# Fitting a nanobody to the helices of a DUF4296 protein

The surface covered by this nanobody was mostly helical, a spread of aliphatic and aromatic side chains with a glutamate among them. It belongs to a DUF4296 domain-containing protein from *Flavobacterium*.

Target sequence: MKTGLALLSFLFLLTSCKDTGISKPKNLIEEDKMVDIIYDLALLEGIKVHNPANLQNVNSNEFVCKKYKIDSLQFVKSTQFYASDISNYKKMYEEVGKRIEKNKSYLDSIESKANKK

Starting nanobody: EVQLVESGGGLVQPGGSLRLSCAASDYTFSLYSVGWYRQAPGKGREFVAAINPFGLTFYADSVKGRFTISRDNSKNTVYLQMNSLRAEDTAVYYCAAGQMGLPSRVYWGQGTQVTVSS

In silico complex, binder last:
């Protein structure tokens, strides 16, 4: 009696890792557009982290939803769909990283010229 | 579900160094933005440093030049190297992690104590 309940609790914990297949939403955000959105979120993150009251703040998501004319459920469902394919999602992040590196080199170049003037 | 475990806190003299670690249970941790926050006695929680999946780093002005955040994705771990420690750095240090596109999901560790005292 006492050991049976403990075993049941243990088995429940083991099933907590069940992967649920994420169906493609009807209004899936196009992959290239998702890459643009993730890039914008990465740049906005510096503002968000400096205000710890905003850690779970939805303002940056609301900004990109307004900018790209998408709704927040569409954005959440699209994000879940792309993230369910980890291999492809990592490729999308690699593209964002390439854009950041290109922009960083440009910003460093502008800063260097400004400091000499 | 992501579990975060901080380690590396302790007692150190002023001018000393410590390295904090934040280890994660999730193999997709390389896709997370990770930050360090601290709370001193009688004060609110404050931002210390953060690193995103793309290697961009952010620092509070009070730690810039003394602290360095880094990540090793092969170990699912983020580090905070703290040099030139001062009494004012005494706090409980927490790591926090979140994925972009899932704005309601931020995971927190339990914290590690850092005490800077003579």
């Amino acid at each position: 009696m006492k050991t049976g309940l403990a075993l049941l609790s243990f088995l429940f914990l083991l099933t907590s890792c069940k992967d649920t297949g994420i169906s493609k939403p009807k209004n899936l955000i196009e992959e290239d557009k998702m890459v643009d959105i993730i890039y914008d979120l990465a740049l906005l993150e510096g503002i968000k982290v400096h205000n710890p009251a905003n850690l779970q703040n939805v303002n940056s998501n609301e900004f990109v939803c307004k900018k790209y004319k998408i709704d927040s459920l569409q954005f959440v469902k699209s994000t879940q769909f792309y993230a369910s394919d980890i291999s492809n999602y990592k490729k999308m992040y690699e593209e964002v990283g390439k854009r950041i590196e290109k922009n960083k080199s440009y910003l460093d170049s502008i800063e260097s010229k400004a400091n000499k003037k | 579900e992501v579990q975060l475990v901080e380690s590396g806190g302790g007692l150190v003299q002023p001018g000393g160094s410590l390295r904090l670690s934040c280890a994660a249970s999730d193999y997709t941790f390389s896709l997370y933005s990770v930050g360090w926050y601290r709370q001193a006695p009688g004060k609110g929680r404050e931002f210390v440093a953060a690193i995103n999946p793309f290697g961009l780093t952010f620092y509070a002005d009070s730690v810039k030049g003394r602290f360095t955040i880094s990540r090793d994705n092969s170990k699912n771990t983020v580090y905070l190297q703290m040099n030139s420690l001062r009494a004012e750095d005494t706090a409980v240090y927490y790591c926090a992690a979140g994925q972009m596109g899932l704005p309601s999901r931020v995971y927190w560790g339990q914290g590690t104590q850092v005490t800077v005292s003579s």

All structures and effects of sequence changes were inferred from computer predictions, not measured. Residues are numbered sequentially along each chain, without an antibody numbering scheme.

At the start, the binder's CDR1 loop reached target Glu45, Ile86 and Tyr93, while CDR2 spanned the helices carrying target Ala42 and Ile100. CDR3 met target Leu41, Gln56 and Thr79, and framework aromatics covered target Val49 and Leu55. Each step made substitutions in the incumbent, the best binder so far.

## Around the target's Glu45 and Val49

The first step, Phe58Tyr/Gly98Trp/Gly101Leu, gave a far better predicted binder, which became the incumbent. In CDR3, Gly98 had lacked a steady partner, whereas Trp98 hydrogen-bonded to target Glu45 and lay against Val49 and Leu55. Leu101 filled a hydrophobic patch that glycine had only grazed, made of target Met34, Ile38, Leu41, Phe75, Thr79 and Tyr89. In CDR2, Tyr58 kept its ring on target Gly46 and Val49 and added a hydrogen bond to the Ala42 backbone. Burying more nonpolar surface probably helped, though no substitution was tested alone.

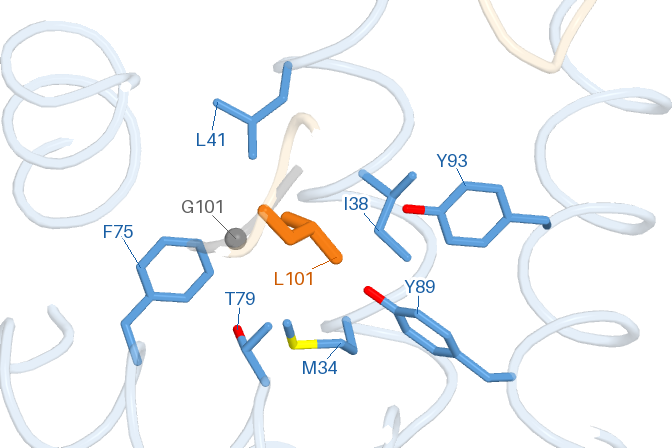
Gly101Leu, with the old side chain gray, the new one orange, and target residues including Met34, Leu41 and Phe75 blue. Dashes in these pictures mark polar contacts in a single prediction; the text goes by what most predictions agree on, which may be fewer bonds.

Ser33Thr/Met100Leu/Leu102Asp was predicted to destabilize the complex severely. Binder Ser33 had hydrogen-bonded to target Glu45, Met100 had covered target Ala42 and Glu45, and Leu102 had rested on target Thr79. The variant could not be placed reliably, so the cause stayed unclear.

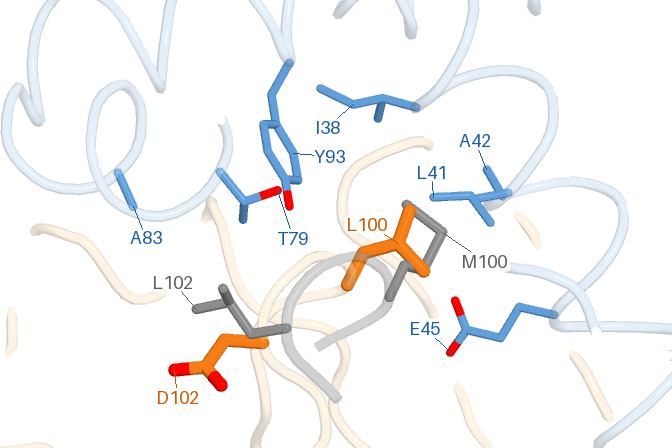
Met100Leu and Leu102Asp with target Ala42, Glu45 and Thr79.

Leu31Asn/Trp98Leu made a far poorer predicted binder, again with no dependable placement. In the incumbent, CDR1's Leu31 lay against target Tyr89, Lys90 and Tyr93. Polar asparagine may have suited that surface badly, and leucine at binder position 98 could not donate tryptophan's hydrogen bond to target Glu45.

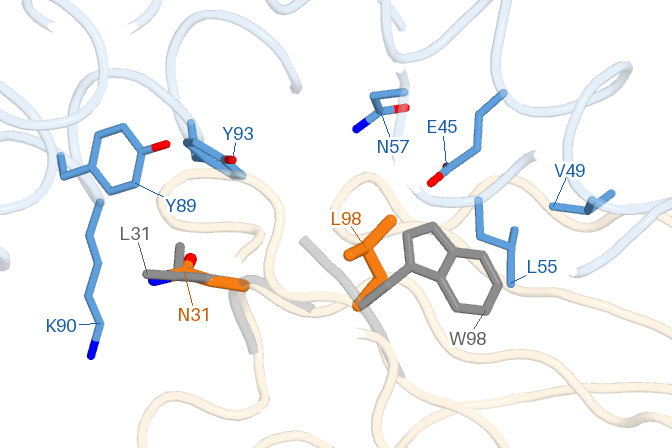
Trp98Leu and Leu31Asn laid onto the incumbent's pose, near target Glu45, Leu55 and Tyr93.

With Asn52Ala/Leu56Thr/Tyr58Asn, all in CDR2, predicted binding diminished sharply. Ala52 lost asparagine's faint contacts, and Thr56 no longer reached target Ile100. Asn58 hydrogen-bonded to the backbone of target Val49 but gave up Gly46 and Ala42. The smaller side chains apparently covered too little of the helices.

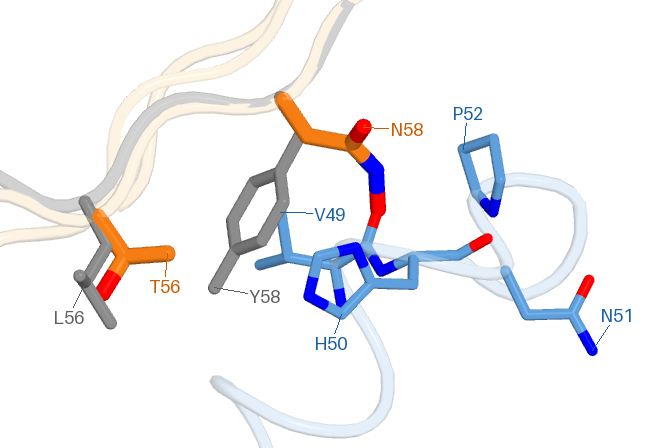
Tyr58Asn and Leu56Thr near target Val49 and His50, with the old binder laid onto the new pose.

Trp98Tyr/Leu102Asn left predicted binding essentially unchanged, and the incumbent stayed. Tyr98 preserved the hydrogen bond to target Glu45 and the contact with Leu55, though not Val49, while Asn102 let go of target Thr79. Another aromatic donor thus seemed acceptable at binder position 98, although new contacts elsewhere may have offset losses.

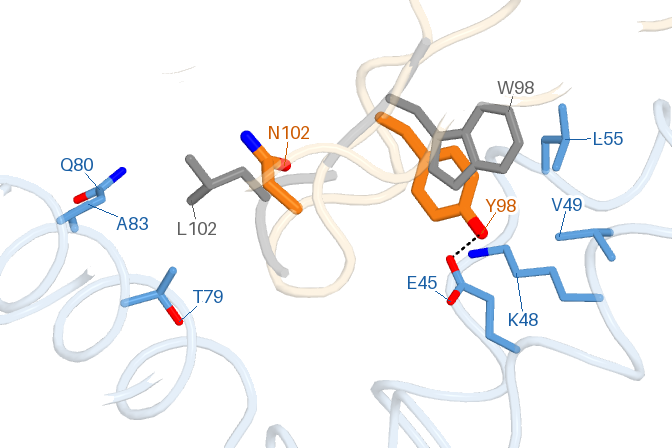
Trp98Tyr and Leu102Asn with target Glu45, Leu55 and Thr79.

## CDR2 and the helices beneath it

Leu31Lys/Leu56Arg/Ser104Ala was a poorer predicted binder. Arg56 retained target Ile100 and formed salt bridges with Asp108 and Glu111, and CDR3's Ala104 met target Val58. Lys31, however, only brushed target Tyr89. Losing leucine's packing and placing a positive charge near target Lys90 may have outweighed those gains.

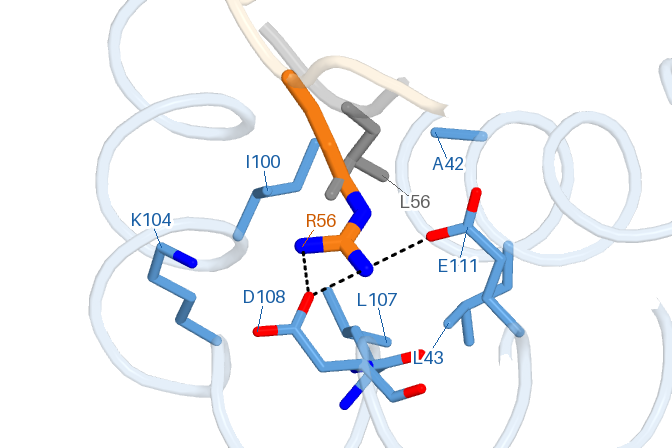
Leu56Arg with target Ile100, Leu107, Asp108 and Glu111.

Phe54Ile/Tyr59Phe/Leu101His was predicted to diminish binding. The binder's Phe54 had bridged target Ala42, Tyr93, Val96, Gly97 and Ile100, of which isoleucine kept only Tyr93 and Val96. The more polar His101 gained a backbone hydrogen bond to target Asn61 but held only Phe75 and Thr79 of the hydrophobic patch. Binder position 59 stayed peripheral, so thinner packing at the other sites was the likelier cause.

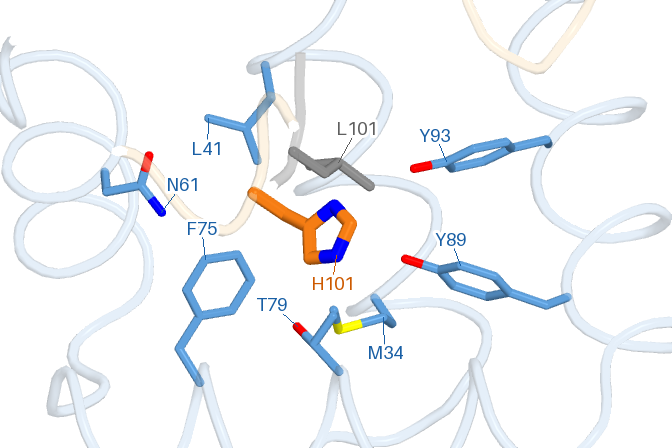
Leu101His with target Leu41, Asn61, Phe75 and Thr79.

Next came Pro53Leu/Trp98Tyr/Leu102Phe, predicted to destabilize the complex. Tyr98 still bonded to target Glu45, and Phe102 kept target Thr79, but Leu53 largely lost proline's contact with target Tyr93. Since Tyr98 had been tolerated earlier, suspicion fell on the bulkier Phe102 or the loss of a proline that may have shaped CDR2.

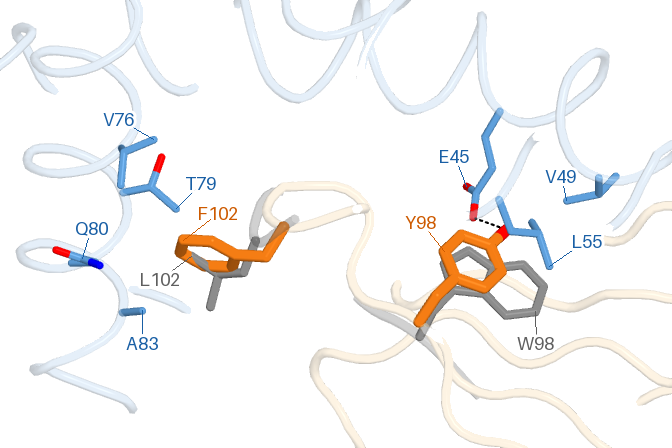
Trp98Tyr and Leu102Phe with target Glu45, Leu55 and Thr79.

Tyr27Ser/Phe54Leu/Val106Ser yielded a poorer predicted binder. CDR1's Tyr27 had scarcely met the target, and CDR3's Ser106 added a hydrogen bond to target Gln56. Leu54 shifted to target Lys90 and Tyr93, abandoning the rest of phenylalanine's site, while binder Leu31 lost target Tyr93. A flat ring may have fitted this site better than a branched chain.

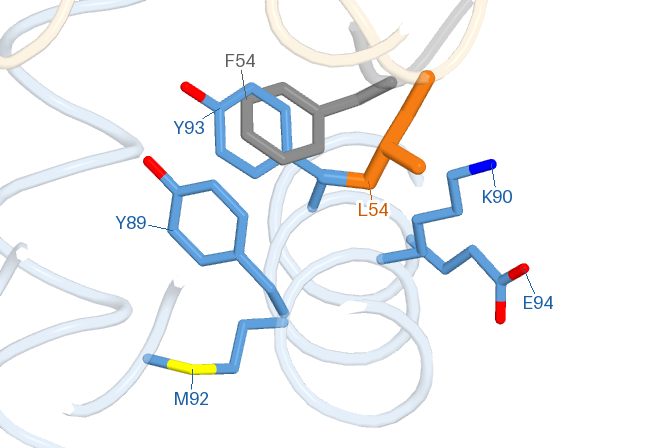
Phe54Leu near target Lys90 and Tyr93, with the old binder laid onto the new pose.

Tyr27Leu/Phe54Tyr also diminished predicted binding. Leu27 found no steady partner, and Tyr54 kept the ring's contacts except target Gly97. Elsewhere, binder Ala50 left target Val49, and CDR3 lost its backbone bonds to target Asn57. The added hydroxyl may have nudged the binder, but these contacts offered no firm explanation.

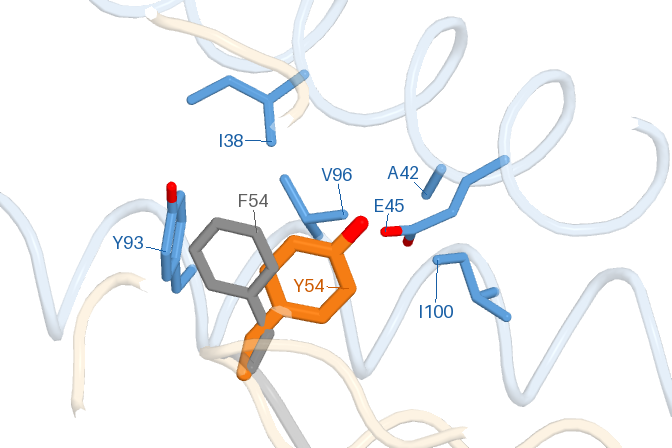
Phe54Tyr near target Ala42, Tyr93 and Ile100, with the old binder laid onto the new pose.

For Leu31Ser/Phe54Ile/Leu56Trp, the prediction was a less stable complex. Trp56 spread beyond target Ile100 onto Tyr39, Ala42 and Leu43. Yet Ser31 kept only target Tyr89, and Ile54 again only target Tyr93 and Val96. The extra bulk apparently could not repay the packing lost nearby.

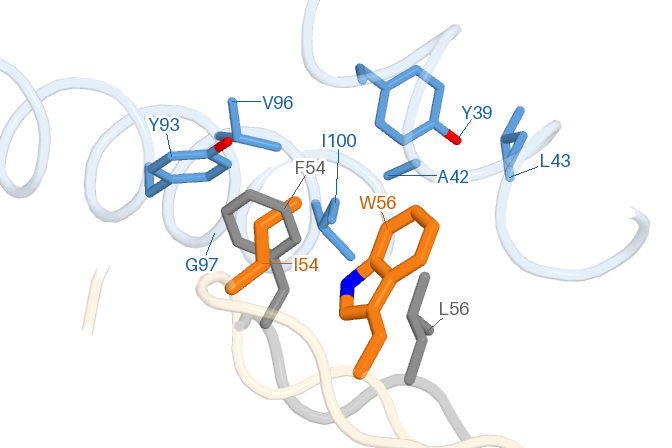
Phe54Ile and Leu56Trp with target Tyr39, Leu43, Tyr93 and Ile100.

Ala50Asp/Tyr59Lys produced a poorer predicted binder. Asp50 traded alanine's contact with target Val49 for a hydrogen bond to target His50, and Lys59 made no lasting contact. The binder's framework Tyr37 and Phe47 also lost interactions with target Val49, suggesting that a charge disturbed this largely nonpolar cluster.

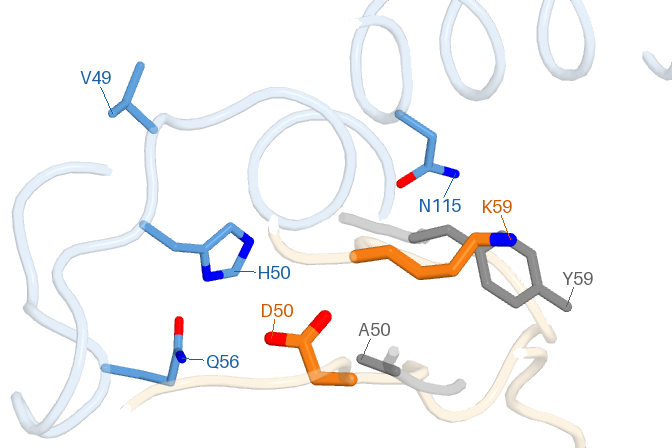
Ala50Asp and Tyr59Lys with target Val49 and His50.

## The target's Lys90 and the patch around Leu41

Ser30Asp/Met100Leu was predicted to boost binding and became the incumbent. In CDR1, serine had only skimmed target Lys90, whereas aspartate formed a salt bridge with it. In CDR3, Leu100 added target Leu41 to methionine's contacts with Ala42 and Glu45, although the loop's backbone bonds to target Asn57 disappeared. Charge pairing, closer packing or both could have been responsible. In hindsight, Met100Leu alone was unlikely to explain the second step's setback.

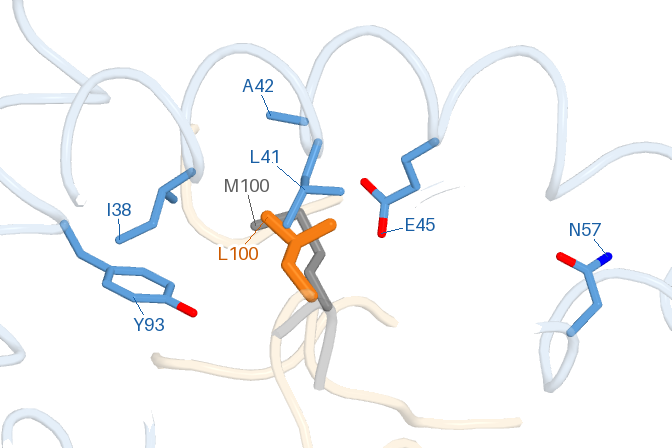
Met100Leu with target Leu41, Ala42, Glu45 and Asn57.

Against this incumbent, Leu100Pro/Leu101Gly was predicted to destabilize the complex. Both leucines had pressed against target Leu41 and its neighbors, while their replacements made only glancing contacts. The hydrophobic patch was probably left underfilled, and proline and glycine may also have reshaped CDR3.

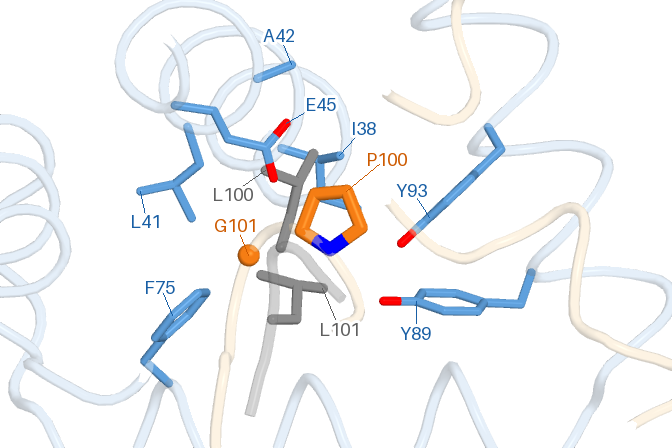
Leu101Gly and Leu100Pro with target Leu41, Glu45 and Phe75.

Asp30Tyr/Tyr58Ala/Leu101Ile was a much poorer predicted binder, and it sat differently on the target. Tyr30 lost the salt bridge to target Lys90, Ala58 moved to target Ser72, Leu73 and Val76, and Ile101 met only target Ala42. With the whole binder displaced, no single substitution could be blamed.

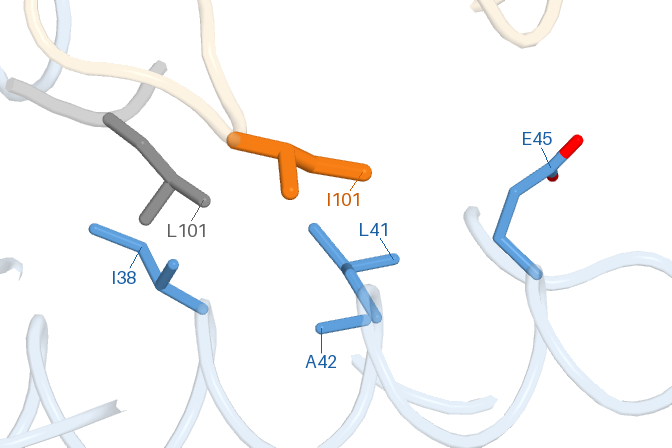
Leu101Ile near target Ile38, Leu41 and Ala42, with the old binder laid onto the new pose.

Leu100Ile/Leu101Phe diminished predicted binding. Ile100 kept leucine's partners, but Phe101 lost target Met34, Ile38 and Leu41 while retaining Phe75, Thr79 and Tyr89. The rigid ring probably could not settle into the patch as leucine had.

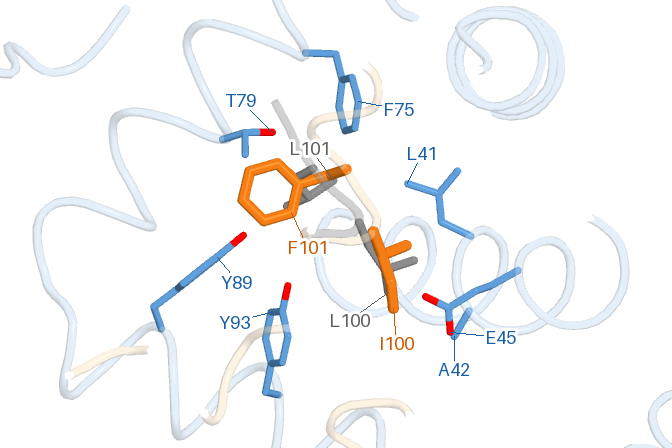
Leu101Phe and Leu100Ile with target Leu41, Phe75 and Tyr89.

## What this surface wants from a binder

The best design was Ser30Asp/Phe58Tyr/Gly98Trp/Met100Leu/Gly101Leu, a far better predicted binder than the start, with a confidently modelled interface.

Final nanobody: EVQLVESGGGLVQPGGSLRLSCAASDYTFDLYSVGWYRQAPGKGREFVAAINPFGLTYYADSVKGRFTISRDNSKNTVYLQMNSLRAEDTAVYYCAAWQLLLPSRVYWGQGTQVTVSS

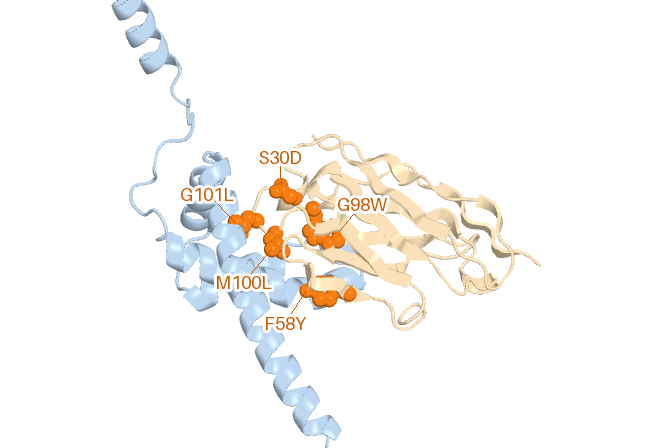
The whole final complex, with the target pale blue, the binder pale orange and the side chains that differ from the start as orange spheres.

The predictions favored nonpolar side chains of well-matched shape, though substitutions always came in groups, so each preference is an inference. In CDR3, that meant leucines at 100 and 101 over the target's Leu41 patch, plus an aromatic hydrogen-bond donor at 98 facing target Glu45. In CDR2, they favored Phe54 between the helices, supported by Pro53 and Leu56, with Tyr58 and a small Ala50 joining the framework around target Val49. In CDR1, they favored Leu31 against target Tyr93 and an acidic residue at 30 beside target Lys90, with Ser33 still bonded to target Glu45.

The predictions disfavored polar residues at binder position 31, charge at 50, small side chains at 58, and every tested replacement of Phe54 or Leu101. New salt bridges and hydrogen bonds accompanied better predicted binding only when the hydrophobic packing was preserved.